The target is an EF-hand domain-containing protein from Planctomycetia.

Target sequence: MTTLAAPTTWVESIGALRLPSRSDRRLRELMDRNNEGRLSPDEREELESLVELSESMSLVRAEALRLLGRSPQ

Starting nanobody, numbered sequentially along the chain: EVQLVESGGGLVQPGGSLRLSCAASGRTFSYYDMAWFRQAPGQEREFVAGINRSGTTTLYADSVRGRFTNSRDNSKNTLYLQMNSLRAEDTAVYYCAAGFDLVALALGETDLNDYWGQGTLVTVSS

In silico complex, binder last:
Amino acid sequence: MTTLAAPTTWVESIGALRLPSRSDRRLRELMDRNNEGRLSPDEREELESLVELSESMSLVRAEALRLLGRSPQ
Amino acid sequence: EVQLVESGGGLVQPGGSLRLSCAASGRTFSYYDMAWFRQAPGQEREFVAGINRSGTTTLYADSVRGRFTNSRDNSKNTLYLQMNSLRAEDTAVYYCAAGFDLVALALGETDLNDYWGQGTLVTVSS
Repeated sequence: MTTLAAPTTWVESIGALRLPSRSDRRLRELMDRNNEGRLSPDEREELESLVELSESMSLVRAEALRLLGRSPQ
Repeated sequence: EVQLVESGGGLVQPGGSLRLSCAASGRTFSYYDMAWFRQAPGQEREFVAGINRSGTTTLYADSVRGRFTNSRDNSKNTLYLQMNSLRAEDTAVYYCAAGFDLVALALGETDLNDYWGQGTLVTVSS
């Protein structure tokens, strides 16, 4: 198995990634519309994209924190 | 918006087990990351366990790792916390929470607009 060395500061910056606050708010708006049955087809595509992005970022952040030996408090 | 209702709390002896459930209303439960928190009287609310949308990644507080198991059943819109080897310090009101960033939930970086249940009391006492 091959491993790659990376600077600790680079791994830390990955762990600090967040959705911009405007994107997070949009995701919440679209989910609220979905729960009220008011989601258009275009809004559903947008919602699915934001959900996928949020999940990908969260999983990459979780791995970065694991590599740094950090646990949730 | 999603409504969360916890159940399964109660009185249990040290060393015992208890299973908590969190039922979610609303659509597309599978789009939410979920977590359990707990709060003992006079203490800050603390993270217990988190699980991503698909159930493939779980995070645990060090104090519960190896004793608690977080899982979800997206077909039933339900989150579970299996608590084994319970101790007096596990006594608390347990809350489920839903959000869109598992790590933010786990680190307490949630804003006031994340979704929370009302809580269920777990008492561990002989």

All structures and binding outcomes described here were computed, and none was measured.

## Variant 1

The binder received D to S at position 33 (CDR1), R to H at position 53 (CDR2) and F to S at position 100 (CDR3). The prediction was essentially unchanged. Neither this variant nor the starting design could be docked reliably, and the start remained the working design.

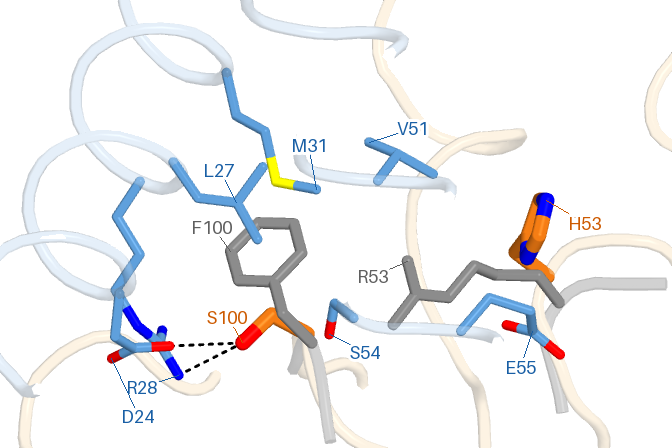
Binder edits R to H at position 53 and F to S at position 100 near target R28, M31 and E55, with old side chains gray, new ones orange and target residues blue. In every panel, a dashed line is a polar contact in that particular model; only those that persist from model to model count as bonds in the text.

## Variant 2

R to K at position 53 and D to A at position 101 were disfavored by the calculation and dropped. With placement still uncertain, no contact could explain the decline.

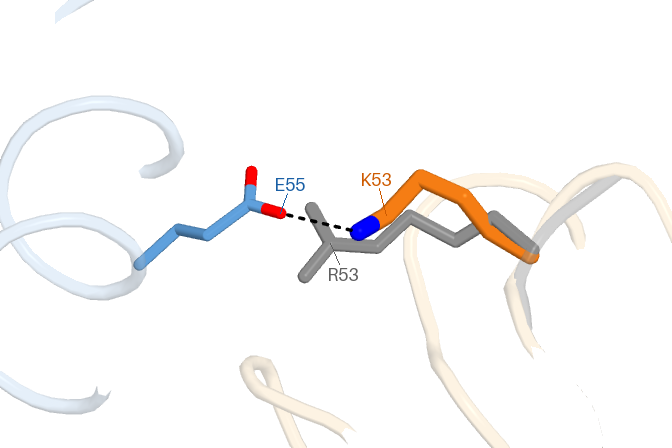
R to K at position 53 near target E55, with the old binder superimposed on the new pose.

## Variant 3

T to S at position 28 and D to L at position 101 left the prediction about level. No dependable binding mode emerged, and neither edit was kept.

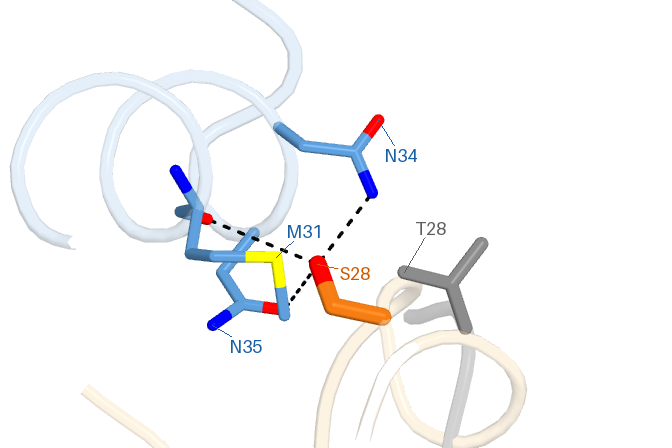
T to S at position 28 near target M31, N34 and N35.

## Variant 4

With V to Q at position 103 alone, the modelled interface improved, and this became the working design. The binder now had a defined pose, with Q103 resting against the target's helical residues A62 and L65. The longer side chain may have helped seat CDR3 there.

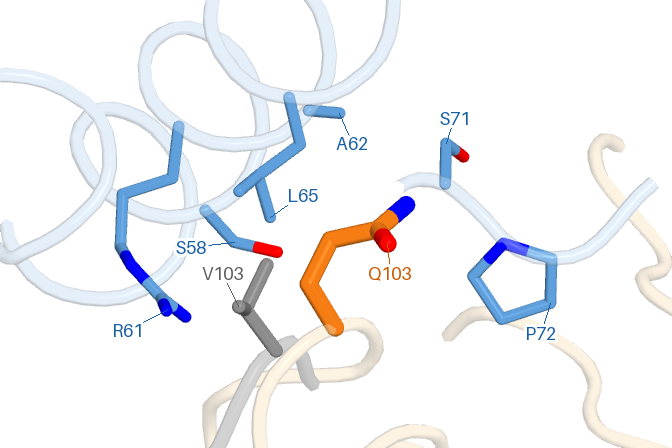
V to Q at position 103 near target R61, A62 and L65.

## Variant 5

R to L at position 53, Q to I at position 103 and E to L at position 109 came out far behind in the prediction and were discarded. The pose became unreliable. Binder R53 had hydrogen-bonded to target S54 and the V51 backbone, while binder E109 had formed salt bridges with target R18 and R61. Leucine can do neither, which may explain the loss, although the simultaneous change at 103 prevented assigning blame.

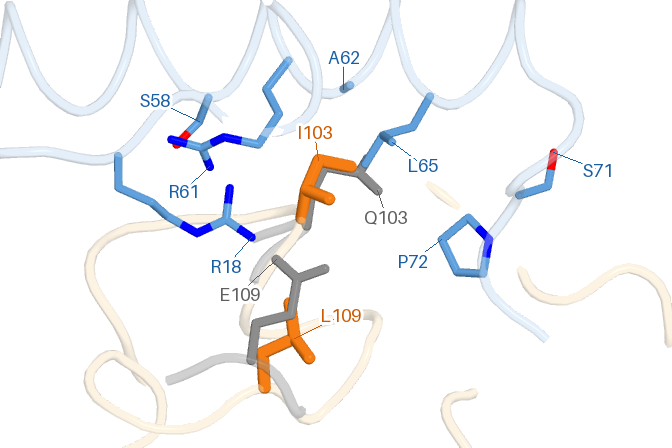
Q to I at position 103 and E to L at position 109 near target R18, R61, A62 and L65.

## Variant 6

On its own, R to H at position 53 was computed to be unfavorable and was not retained. Docking again became uncertain. This working design apparently depended on arginine's reach to target V51, S54 and E55, which the shorter histidine could not be expected to match.

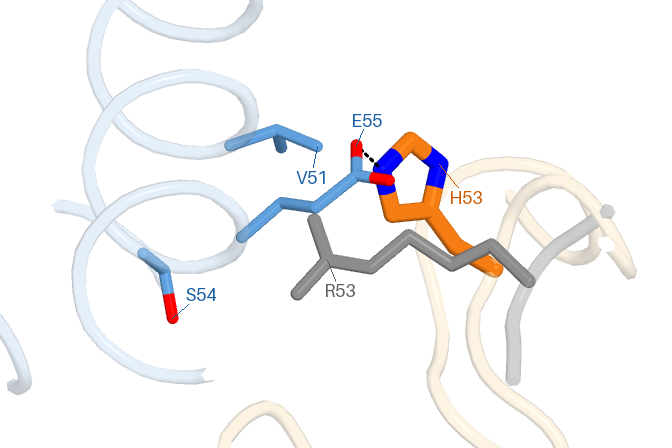
R to H at position 53 near target V51, S54 and E55.

## Variant 7

After F to Y at position 100, L to R at position 102 and D to N at position 114, the modelled interface deteriorated sharply, and the edits were dropped. No trustworthy pose remained. Binder F100 had lain against target L27, R28 and M31, the L102 backbone had hydrogen-bonded to target S58, and D114 had paired with target R28. A hydroxyl on a largely nonpolar patch, an added positive charge or the lost salt bridge could each have been responsible.

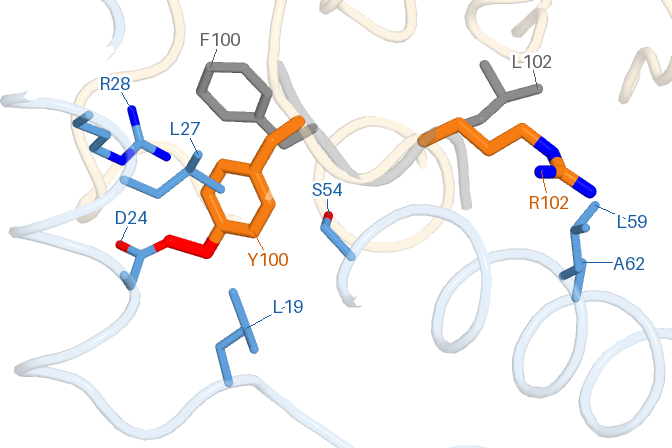
F to Y at position 100 and L to R at position 102 near target L27, R28, S54 and L59.

## Variant 8

The calculation favored R to L at position 27 with Y to M at position 32, and both entered the working design. The new residues only grazed target N35 and M31, respectively, where their predecessors had made closer contact. Elsewhere, binder V2 met target N35, Y115 hydrogen-bonded to it, and Q103 reached target R61. The salt bridge from binder E109 to R61 and a backbone hydrogen bond from binder N113 to target R28 disappeared. The benefit may have been indirect, with smaller CDR1 residues letting their neighbors settle.

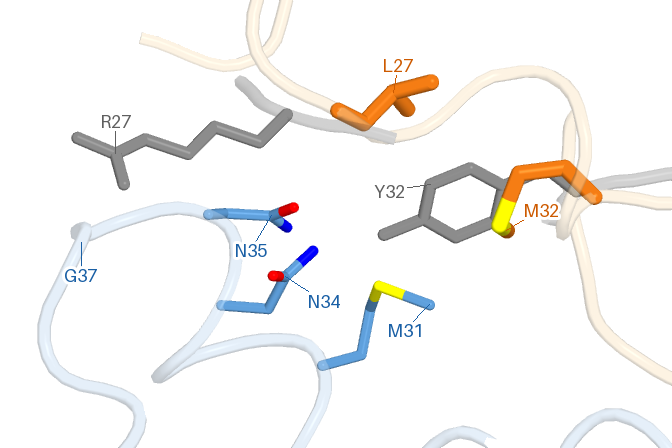
R to L at position 27 and Y to M at position 32 near target M31, N34 and N35.

## Variant 9

L to K at position 27, M to Y at position 32 and Q to T at position 103 were strongly disfavored by the calculation and set aside. The binder lost its defined placement, including Q103's packing on target R61, A62 and L65. The CDR1 edits restored the positive charge and ring just removed, but their effect could not be separated from that of threonine.

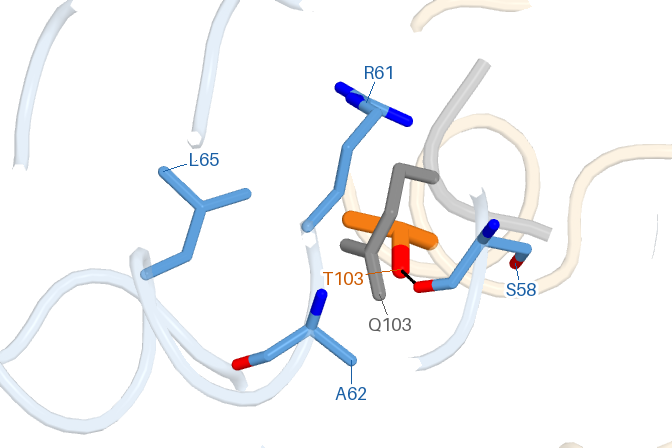
Q to T at position 103 near target S58, R61, A62 and L65.

## Variant 10

Q to V at position 103, L to F at position 105 and D to S at position 111 came out ahead in the prediction and were carried forward. Binder V103 lay against target S58, R61 and A62, giving up L65. Position 105 still made no consistent contact, and position 111 still only brushed target R28. Binder Y31 gained hydrogen bonds to target R44 and E48, while R53 lost those to V51 and S54. Since valine had also occupied 103 in the starting design, its suitability appeared to depend on the surrounding sequence.

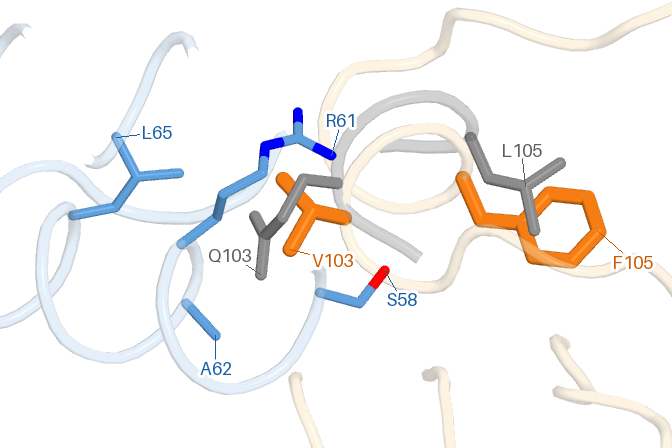
Q to V at position 103 and L to F at position 105 near target S58, R61, A62 and L65.

## Variant 11

The modelled interface deteriorated with M to Y at position 32 and S to D at position 111, so neither was kept. Binder Y32 added a hydrogen bond to target N35, and D111 formed a salt bridge with target R28. However, binder F100 left target V51 for R28, and binder N113 lost its packing on R28. The new polar contacts may not have repaid that displacement.

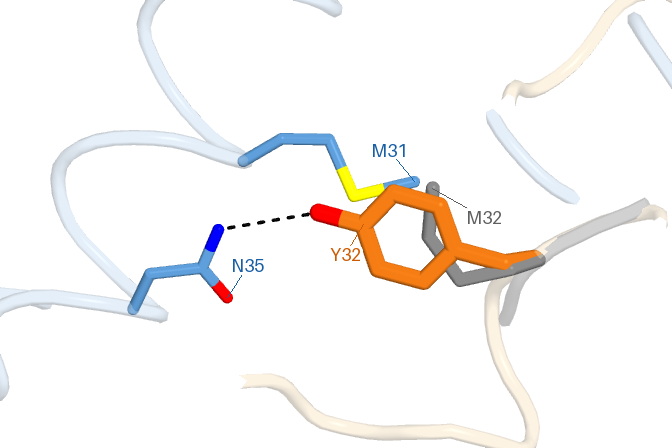
M to Y at position 32 near target M31 and N35.

## Variant 12

Y to R at position 31 and S to R at position 111 were computed to be highly unfavorable and were abandoned. Binder Y31 had packed against target M31, L47, E48 and V51 while hydrogen-bonding to R44 and E48. Arginine gave up these contacts and put a positive charge beside target R44. Binder R111 gained a salt bridge with target D24 and a hydrogen bond to S54, but lost aromatic packing and charge repulsion probably outweighed them.

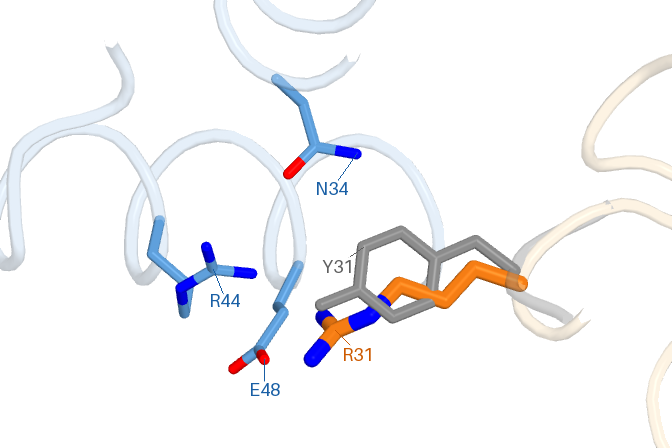
Y to R at position 31 near target N34, R44 and E48, with the old binder superimposed on the new pose.

## Variant 13

L to Y at position 27 and Y to H at position 115 fell far behind in the prediction, leaving the working design unchanged. Binder Y27 packed on target M31, but H115 lost tyrosine's hydrogen bond to target N35, perhaps for lack of reach. Binder Y31 and F100 also lost packing on target E48 and V51, respectively, suggesting a wider disturbance.

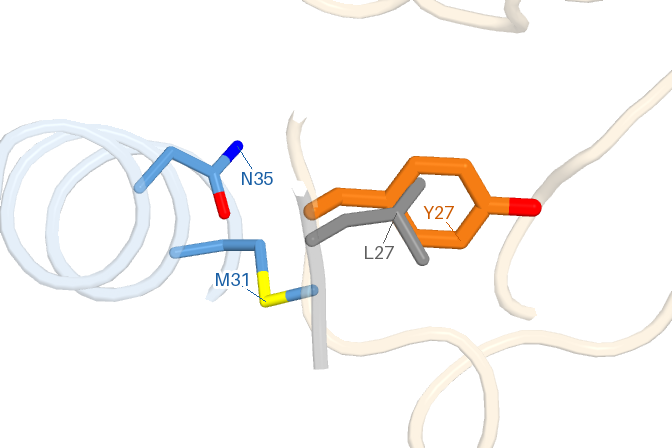
L to Y at position 27 near target M31 and N35.

## Variant 14

The calculation disfavored T to V at position 28, L to M at position 102 and N to D at position 113, and none was adopted. Valine lacks a hydroxyl and lost binder T28's hydrogen bond to target N34, a plausible cost. Position 102 remained in marginal contact, and position 113 stayed against target R28. Binder Y31 also lost its bond to target R44, and F100 again moved from target V51 to R28.

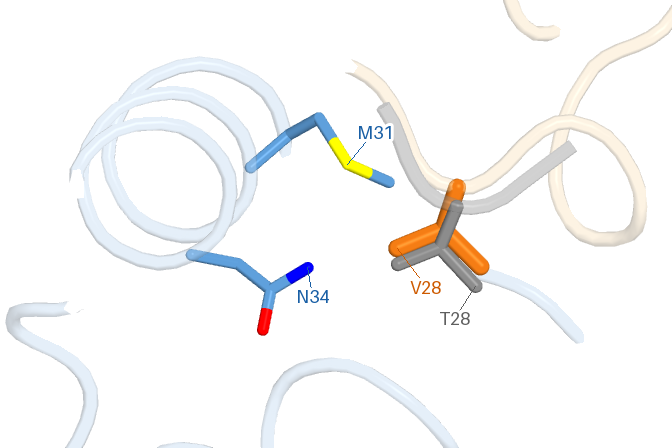
T to V at position 28 near target M31 and N34.

## Variant 15

V to T at position 103 and A to L at position 104 improved the modelled interface and joined the working design. Threonine preserved valine's branched shape and packing while adding hydrogen bonds with target S58. Binder L104 reached target R18 and R61, whose long side chains offer nonpolar surface that alanine had missed. Binder D101 also met S58, and R53 formed a salt bridge with target E55. Either edit could have contributed, and threonine's presence in variant 9 suggested that it needed suitable surroundings.

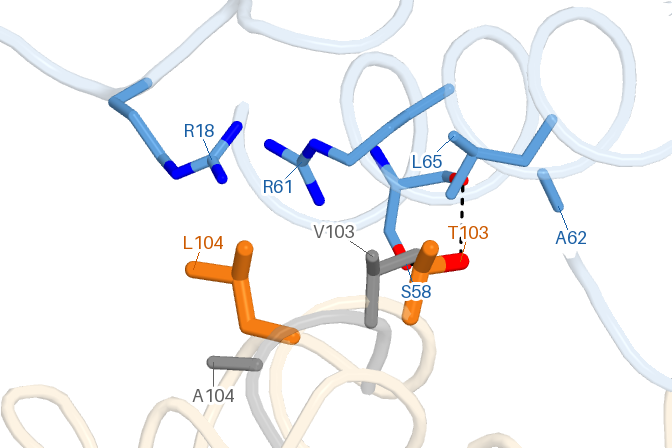
V to T at position 103 and A to L at position 104 near target R18, S58, R61 and A62.

## Variant 16

D to S at position 33, R to H at position 53 and N to D at position 113 were computed to be favorable and were kept. Position 33 made no lasting contact before or after. Binder H53 still lay against target E55 but gave up the salt bridge and the contact with V51. Binder D113 packed on target R28 and hydrogen-bonded to it through the backbone, with a charge that suits arginine. Binder M32 and N52 gained packing on target M31 and E55, respectively. Histidine, disfavored alone in variant 6, was thus tolerated here, although no single edit could be credited.

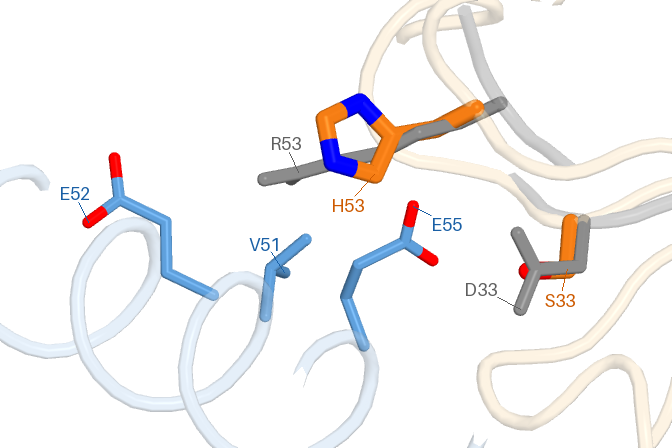
R to H at position 53 and D to S at position 33 near target V51, E52 and E55.

## Overall result and design guidance

Variant 16 was the best design, far ahead of the start in the prediction and with a confidently modelled interface.

Final sequence: EVQLVESGGGLVQPGGSLRLSCAASGLTFSYMSMAWFRQAPGQEREFVAGINHSGTTTLYADSVRGRFTNSRDNSKNTLYLQMNSLRAEDTAVYYCAAGFDLTLFALGETSLDDYWGQGTLVTVSS

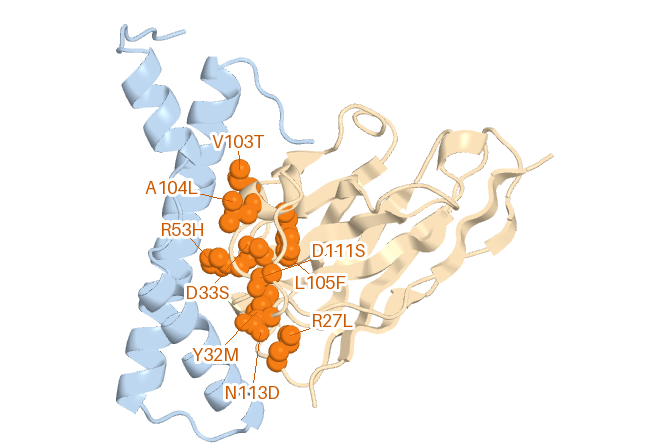
The final complex, with the target pale blue, the binder pale orange and side chains that differ from the start as orange spheres.

The predictions favored aromatic residues on the target's nonpolar helical surface: binder F100 against L27, R28, M31 and V51, and binder Y31 against L47 and V51, with hydrogen bonds to R44 and E48. Binder T28 and Y115 supplied hydrogen bonds to target N34 and N35.

Target S58 was served by the CDR3 backbone, D101 and the small polar T103, with hydrophobic L104 covering target R18 and R61. Binder acids complemented the target's arginines: D101 with R61, E109 with R18, and D114, beside D113, with R28. Preferences at binder positions 53 and 103 depended on the rest of the sequence.

Mostly on evidence from combined edits, the predictions argued against a positive charge beside target R44, neutralizing binder E109 or D114, removing the hydroxyls at binder 28 and 115, and placing large rings at binder 27 or 32. They favored keeping Y31 and F100 seated over adding salt bridges at position 111.